Nanobody mutants against a WbqC-like protein

A phenylalanine on a loop just ahead of a helix marked the site studied here, on the WbqC-like protein from Capnocytophaga. Structures were modelled, and computation, not measurement, decided whether each change strengthened, weakened or preserved binding.

Target sequence, possibly a single domain: MVEQVLLHPTYFPSIAQFHLMLNKPCVLEVSDNYQKQTLRNRTYIYGANGKQSLNLPIKHVGGDTGRQLFKDVKVENNFLWQRLHWKSLETAYRTSPYFEYYEDDLVRIFEKQYTYLLDVNIDTIETVLACLLVHINFDKTKTYEAEPQGVKDYRFLSSAKKKYPVTIPSYHQIFSDKYGFIPNLSILDLLFHEGPNTQEFLTKVKV

Starting nanobody: QVQLQESGGGLVQAGGSLRLSCAASGNTSGIDEMGWYRQAPGKEREFVAAITKDGVTDYADSVKGRFTISRDNAKNTVYLQMNSLKPEDTAVYYCASYDYVYWGQGTQVTVSS

Here is the predicted structure of the unmutated complex.
């Protein structure tokens, strides 16, 4: 049996996660609870003042710490997050080599009406894959397992705060004169700088 | 948890100016995206302006050119400078954190003709 990797579908996934999605047989964990402080509703980009988060507001249930399934999480559209996130991407990347090249494909994420966080995340993954001229049908979990068997568990990569050993080769980033190279940002950072070379670059990532 | 405290509202004549402040306190380390929304009586809450930690700004068309959002990241404070105020700007103004999905209690702005 070829061992699959187990990953969360995250908001415009990190380079490390996207490396695994492209280069390994992958199953998406969609059957667990939502957890705060994760990349499920957060991604990181390189803005003019350094590392910048894009935080997708979600609706809370059962008070501030109420439990809900990841697949049931709804976006909070009373906050105009699509407008602000797109403006942030334009500002950070409009002078990058490939922002204009992918702009029309990516802007659709910020013009579509969403109810569920999981639908946003899947659309961000599929849109980036389409930009790379790749199509992948992901298997998805049907039940949650704390200690899954027969898969390599990479769900820890969705943590926004934990450090883990990842080797990301350096590439040009338009603000690196100010803040140096910042590894393992959103796949969008790599896409806007490396464009059609993104898929080959991802073969050189080590997780 | 984050707490947001608005200040600077009041009564002003048309053509006048006000400056609103929103101080964030508590666990502020994750505050990147902040904004101002407003709600007039009998209307839905509407977007006014937003600002990111990096200084990216966005404005509703109805206030563009008259209002300026700014922030002091060291003080975790966001400001809304409102110039050339019109009676239709009368509303309760709410500070918002996109990151924590929190609203302040609001500050009343009343613009008399």
């Amino acid at each position: 049996m070829v061992e699959q990797v187990l990953l969360h579908p995250t908001y415009f996934p990190s380079i490390a996660q996207f490396h695994l999605m492209l280069n390994k047989p992958c199953v998406l964990e969609v059957s667990d609870n939502y957890q705060k402080q994760t990349l499920r509703n957060r991604t990181y980009i390189y803005g003019a003042n350094g590392k910048q988060s894009l935080n997708l507001p979600i609706k809370h249930v059962g008070g501030d710490t109420g439990r809900q399934l990841f697949k049931d999480v709804k976006v909070e559209n009373n906050f105009l997050w699509q407008r602000l996130h797109w403006k942030s991407l334009e500002t950070a990347y409009r002078t990058s080599p490939y922002f204009e090249y992918y702009e029309d494909d990516l802007v659709r994420i910020f013009e579509k009406q969403y109810t569920y966080l999981l639908d946003v995340n899947i659309d961000t993954i599929e849109t980036v894959l389409a930009c790379l001229l790749v199509h992948i049908n992901f298997d998805k979990t049907k039940t949650y397992e704390a200690e899954p068997q027969g898969v390599k568990d990479y769900r820890f990569l969705s943590s926004a705060k934990k450090k883990y050993p990842v080797t990301i080769p350096s590439y040009h980033q338009i603000f690196s004169d100010k803040y140096g190279f910042i590894p393992n940002l959103s796949i969008l950072d790599l896409l806007f700088h490396e464009g059609p070379n993104t898929q080959e670059f991802l073969t050189k990532v080590k997780v | 948890q984050v707490q947001l405290q608005e200040s600077g509202g009041g009564l002003v004549q048309a053509g006048g100016s006000l400056r609103l402040s929103c101080a964030a306190s508590g666990n502020t380390s994750g505050i990147d995206e902040m904004g101002w929304y407003r709600q007039a009586p009998g209307k839905e809450r509407e977007f006014v302006a937003a600002i990111t930690k990096d200084g990216v700004t966005d404005y509703a068309d109805s206030v563009k050119g008259r209002f300026t959002i700014s922030r002091d990241n060291a003080k975790n404070t966001v400001y809304l400078q409102m110039n050339s105020l019109k009676p239709e700007d009368t509303a309760v103004y709410y500070c918002a954190s996109y990151d924590y999905v929190y609203w302040g209690q609001g500050t009343q702005v009343t613009v008399s003709s």

Numbering ran sequentially along each chain, not by an antibody scheme. Mutated positions belong to the binder and their contact partners to the target. Each mutant was built on and compared with the best design so far, and its mutations were kept only where stated.

Mutant 1 changed T to F at position 52 in CDR2 and S to Q at 97 in CDR3. T52 had rested on target L84, while S97 grazed F79. The modelled interface deteriorated sharply, leaving no reliable pose. Both replacements were larger and may have lacked room.

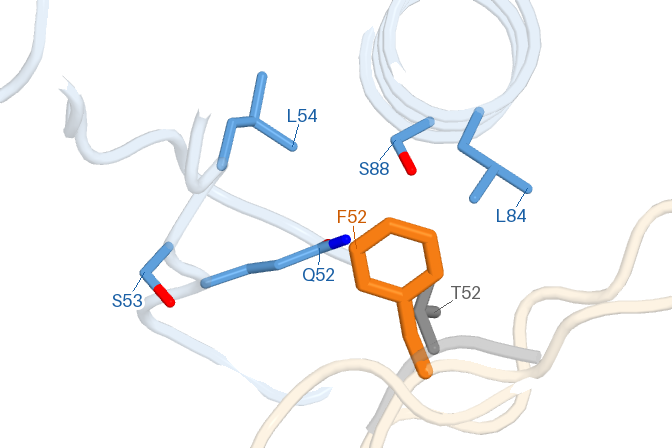
T to F at position 52 near target L84 and S88, with old side chains gray, new ones orange and target residues blue. Each close-up shows one of several predicted models, with close polar atoms joined by dashes; some don't hold up in repeat predictions, and the text doesn't count them.

Mutant 2 changed D to S at position 58, Y to F at 98 and 100, and Y to H at 102. D58 had formed a salt bridge with target R83, and Y98 lay against F79, W81 and L84; the other tyrosines made marginal contacts. The set was predicted to destabilize the complex severely, and docking became uncertain. Losing the charge pair was one possible cause.

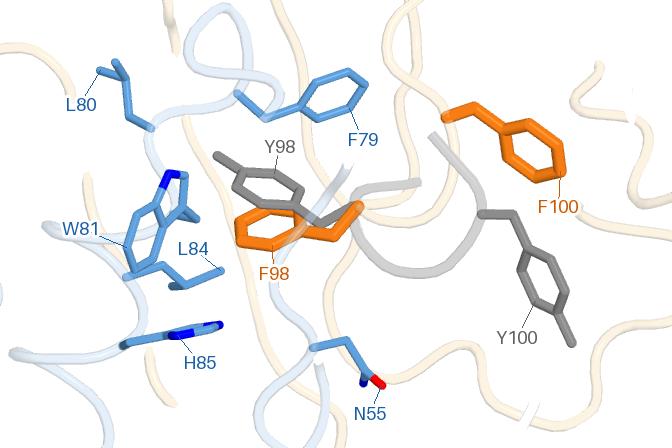
Y to F at positions 98 and 100, overlaid on the earlier pose, with target F79, W81 and L84.

Mutant 3 changed D to Y at position 58, Y to F at 59, Y to L at 98 and Y to N at 102. D58 and the Y59 backbone had held target R83, Y98 covered the hydrophobic patch, and Y102 skimmed F79. Again the modelled interface deteriorated badly, with no dependable placement. Leucine, though hydrophobic, may have covered less than the ring, and the salt bridge was also removed.

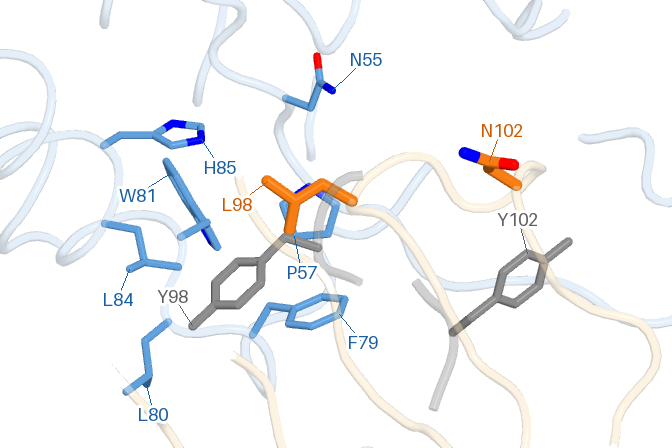
Y to L at position 98 and Y to N at 102, with target F79, W81 and L84.

Mutant 4 changed D to Q at position 32 in CDR1, which had hydrogen-bonded to target S53, and Y to E at 98, on the hydrophobic patch. A large destabilization was predicted, without a credible pose. Burying a carboxylate against F79 and L84 would probably be costly.

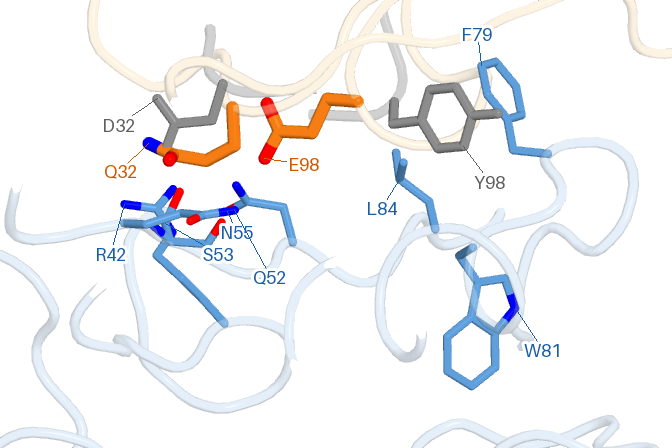
Y to E at position 98 and D to Q at 32, overlaid on the earlier pose, with target S53, F79 and L84.

Mutant 5 changed E to Q at position 33 and V to G at 101. E33 had touched target L84 and hydrogen-bonded to H85 and the N55 backbone; V101 leaned on P57, E76 and F79. The modelled interface improved, and this became the best design so far. Q33 kept those contacts and added packing against N55, while G101 only brushed H60 and F79. A neutral amide may be easier to bury beside L84, though neither mutation was tested alone.

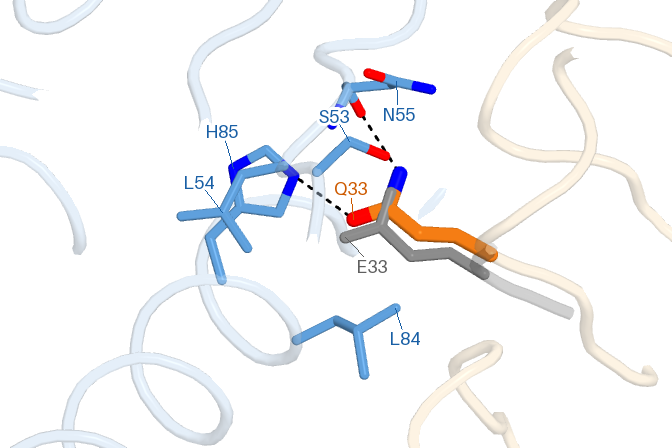
E to Q at position 33, with target N55, L84 and H85.

Mutant 6 changed T to A at position 52 and Y to H at 98. Both old residues had touched target L84, and Y98 also met F79, L80 and W81. The pair was predicted to destabilize the complex greatly, and no pose was convincing. Smaller side chains may have left L84 poorly covered.

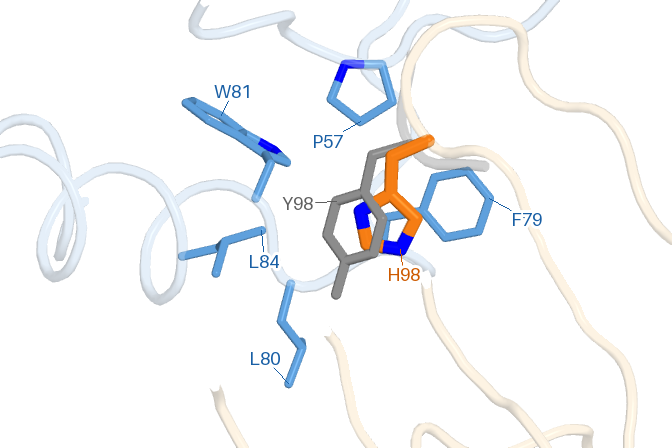
Y to H at position 98, with target F79, L80, W81 and L84.

Mutant 7 changed V to W at position 56 and Y to W at 100. V56 had nestled against K87, S88 and T91 on the target helix, and the Y100 backbone bonded to H60. The modelled interface deteriorated steeply, giving no trustworthy arrangement. Tryptophan may have fitted the helix surface less well than compact valine.

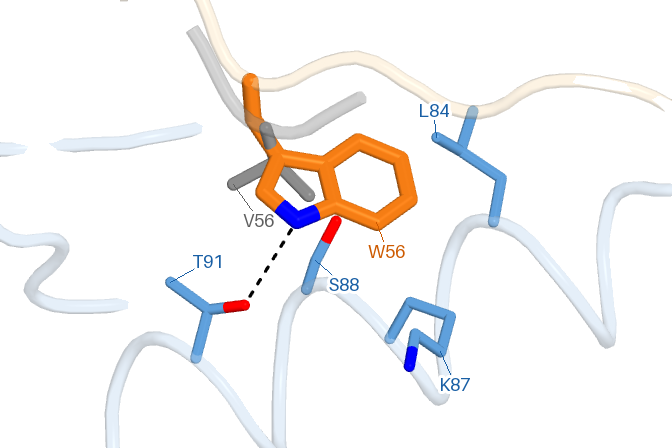
V to W at position 56, with target K87, S88 and T91.

Mutant 8 changed D to N at position 54, which had lain against target N49 and Q52, and D to E at 58, the partner of R83. The prediction was a strong destabilization. Yet N54 added hydrogen bonds to Q52 and the G50 backbone, and E58 paired with both R83 and K87. Binder F47 lost contact with R83, hinting at a shift, but the contacts did not explain the outcome.

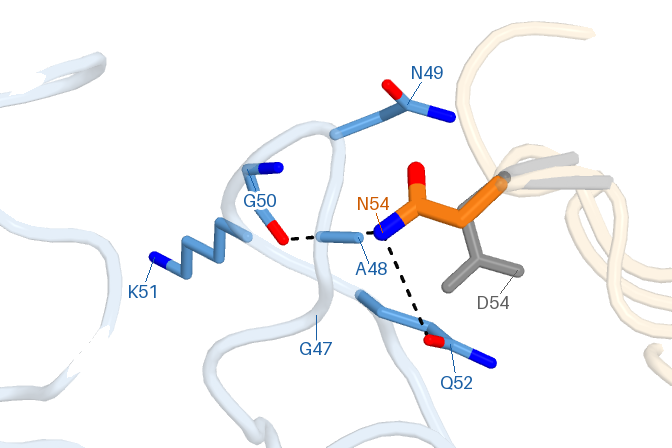
D to N at position 54, with target N49, G50 and Q52.

Mutant 9 changed D to R at position 32 and Q to A at 33, residues that had hydrogen-bonded to target S53, N55 and H85. The modelled interface held roughly steady, and the best design so far stayed in place. R32 kept a bond to S53, A33 scarcely reached L84, and several CDR3 contacts disappeared. The hydrogen bonds from position 33 thus seemed dispensable, at least alongside R32.

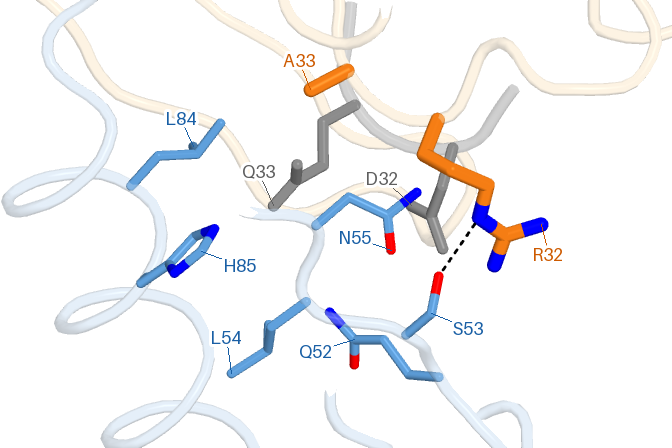
Q to A at position 33 and D to R at 32, with target S53, N55 and H85.

Mutant 10 changed D to Q at position 32, D to L at 54 and 99, and V to H at 56. The aspartates had met target S53, N49 and N55, respectively, and V56 the helix. The modelled interface deteriorated drastically, and placement was unresolved. The leucines plausibly suited their polar neighbours poorly.

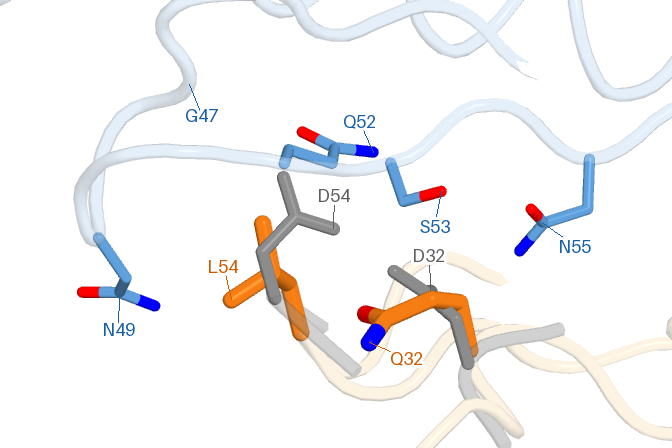
D to L at position 54 and D to Q at 32, with target N49, Q52 and S53.

Mutant 11 changed V to N at position 56, against the target helix, and Y to T at 100, whose backbone had bonded to H60. These mutations were predicted to destabilize the complex heavily, with no reliable pose. Asparagine was far smaller than tryptophan, so shape or hydrophobicity at 56 may matter as well as size.

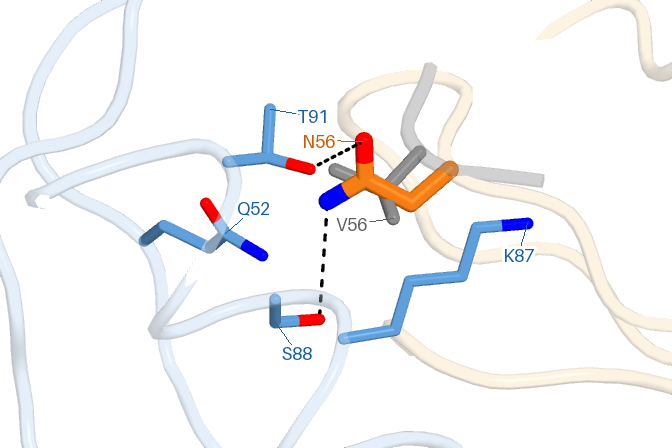
V to N at position 56, with target K87, S88 and T91.

Mutant 12 changed Q to Y at position 33, between target N55, L84 and H85, and D to H at 54, beside N49 and Q52. A steep deterioration of the modelled interface followed, leaving the pose in doubt. Either ring may have crowded its surroundings.

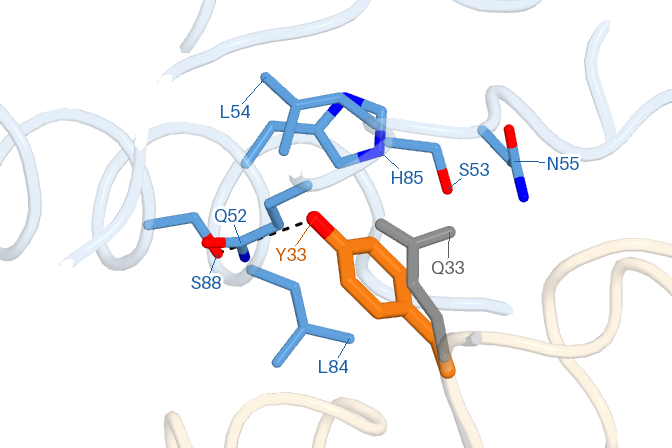
Q to Y at position 33, with target N55, L84 and H85.

Mutant 13 changed Q to T at position 33 and A to M at 50, both of which had touched target L84. The complex was predicted to be far less stable and could not be docked convincingly. Since alanine had been tolerated at 33, methionine crowding L84 seemed likelier, though threonine's branching could also have interfered.

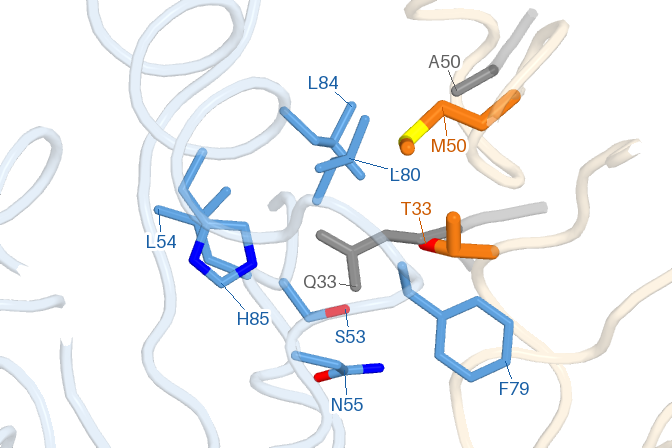
Q to T at position 33 and A to M at 50, with target L80, L84 and H85.

Mutant 14 changed D to N at positions 32 and 54, which had contacted target S53 and the N49 loop, respectively. The pair was predicted to stabilize the complex and was carried forward. N32 kept only the bond to the S53 backbone, and N54 retained its predecessor's contacts. Shedding charge without changing shape may have eased burial. This also cast suspicion on E58 in mutant 8, which shared N54.

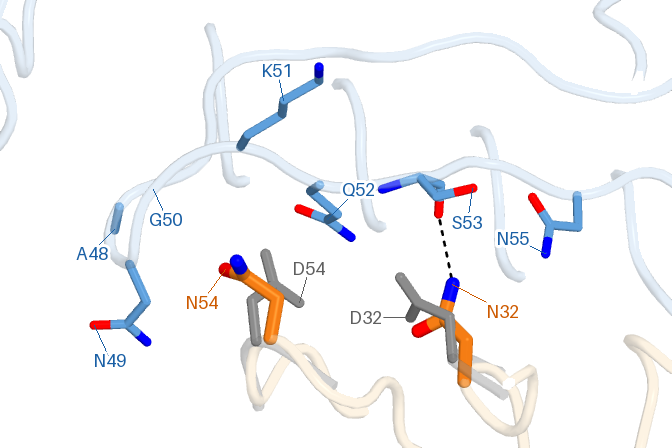
D to N at positions 54 and 32, with target N49, Q52 and S53.

Mutant 15 changed S to Q at position 97, at the edge of target F79, and D to S at 99, which had hydrogen-bonded to N55. The modelled interface deteriorated greatly, and no dependable pose emerged. Serine may have fallen short of N55, although Q97 had also featured in mutant 1.

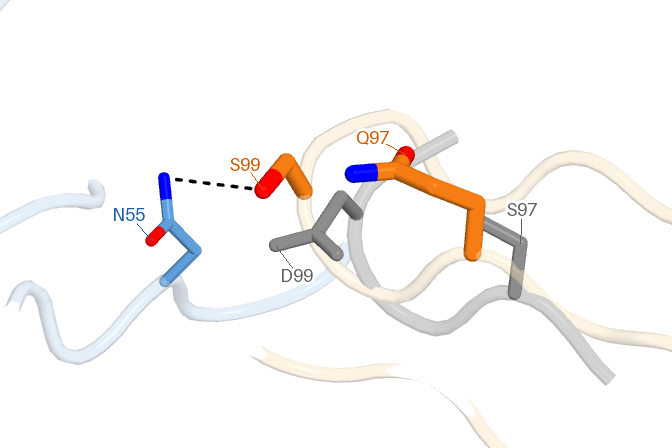
D to S at position 99 and S to Q at 97, with target N55.

Mutant 16 changed Y to D at position 59, whose backbone had bonded to target R83, and Y to I at 98, on the hydrophobic patch. Severe destabilization was predicted. D59 hardly reached R83, and I98 touched P57 and F79 but left L80, W81 and L84. Isoleucine apparently could not span the patch as tyrosine had.

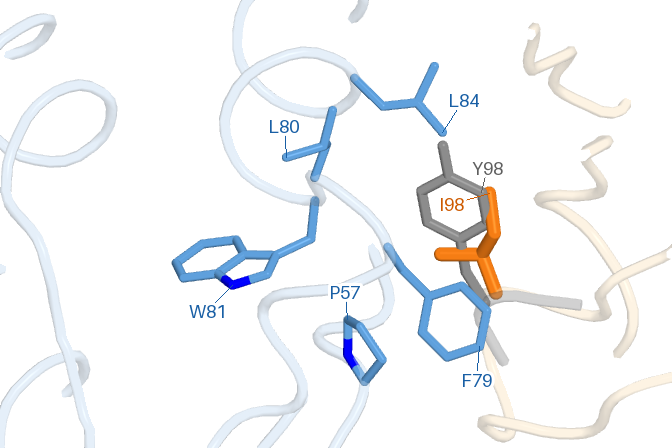
Y to I at position 98, with target P57, F79, W81 and L84.

Mutant 17 changed Q to R at position 33, A to G at 50, D to T at 58 and D to Y at 99. The old residues had engaged target N55, R83, L84 and H85. The modelled interface deteriorated sharply. The nanobody moved to another surface, where R33 paired with target D105 and T58 lay against the target's Y98 and Y101. Altering several anchors together probably undid the original fit.

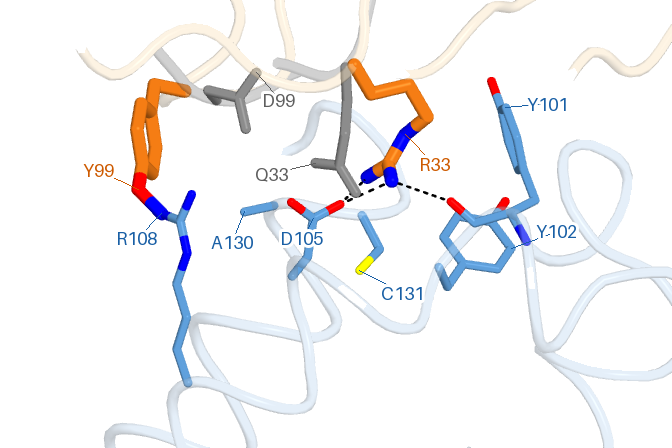
Q to R at position 33 and D to Y at 99, with the old binder overlaid on the new pose, beside target Y101, D105 and R108.

Mutant 18 changed S to G at position 29, Y to D at 100, G to A at 101 and Y to K at 102. S29 had lacked a steady partner, Y100 and G101 skimmed target H60 and F79, and Y102 hydrogen-bonded to D64. The modelled interface improved, and all four mutations were kept. A101 rested against E76 and F79, and K102 formed a salt bridge with D64, while G29 and D100 made little or no contact. The added packing and charge pair may both have contributed.

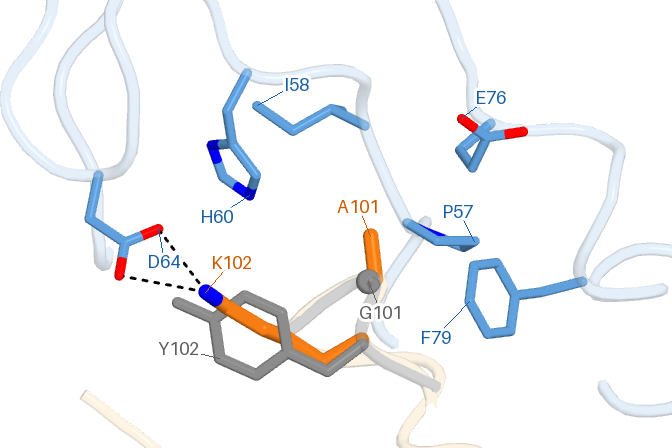
G to A at position 101 and Y to K at 102, with target D64, E76 and F79.

Mutant 18 was the best design overall, with a confidently modelled interface predicted to be far better than the starting one.

Final sequence: QVQLQESGGGLVQAGGSLRLSCAASGNTGGINQMGWYRQAPGKEREFVAAITKNGVTDYADSVKGRFTISRDNAKNTVYLQMNSLKPEDTAVYYCASYDDAKWGQGTQVTVSS

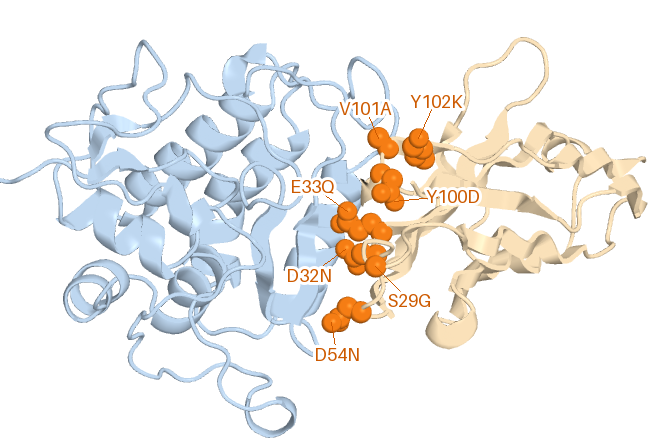
The final complex, with the target pale blue, the binder pale orange and side chains differing from the start as orange spheres.

For this target, the predictions favored covering F79, L80, W81 and L84 with binder Y98, supported by framework Y37, F47 and W103 and by compact A50 and T52. They favored V56 against the helix, D58 opposite R83 and D99 beside N55. Neutral amides at 32, 33 and 54 suited the polar surface, as did alanine at 101 by F79 and lysine at 102 facing D64. They disfavored replacing Y98, V56, D58 or D99, and adding bulk at 50, 52, 54 or 97. Because mutations always came in groups, each single-position preference remained an inference.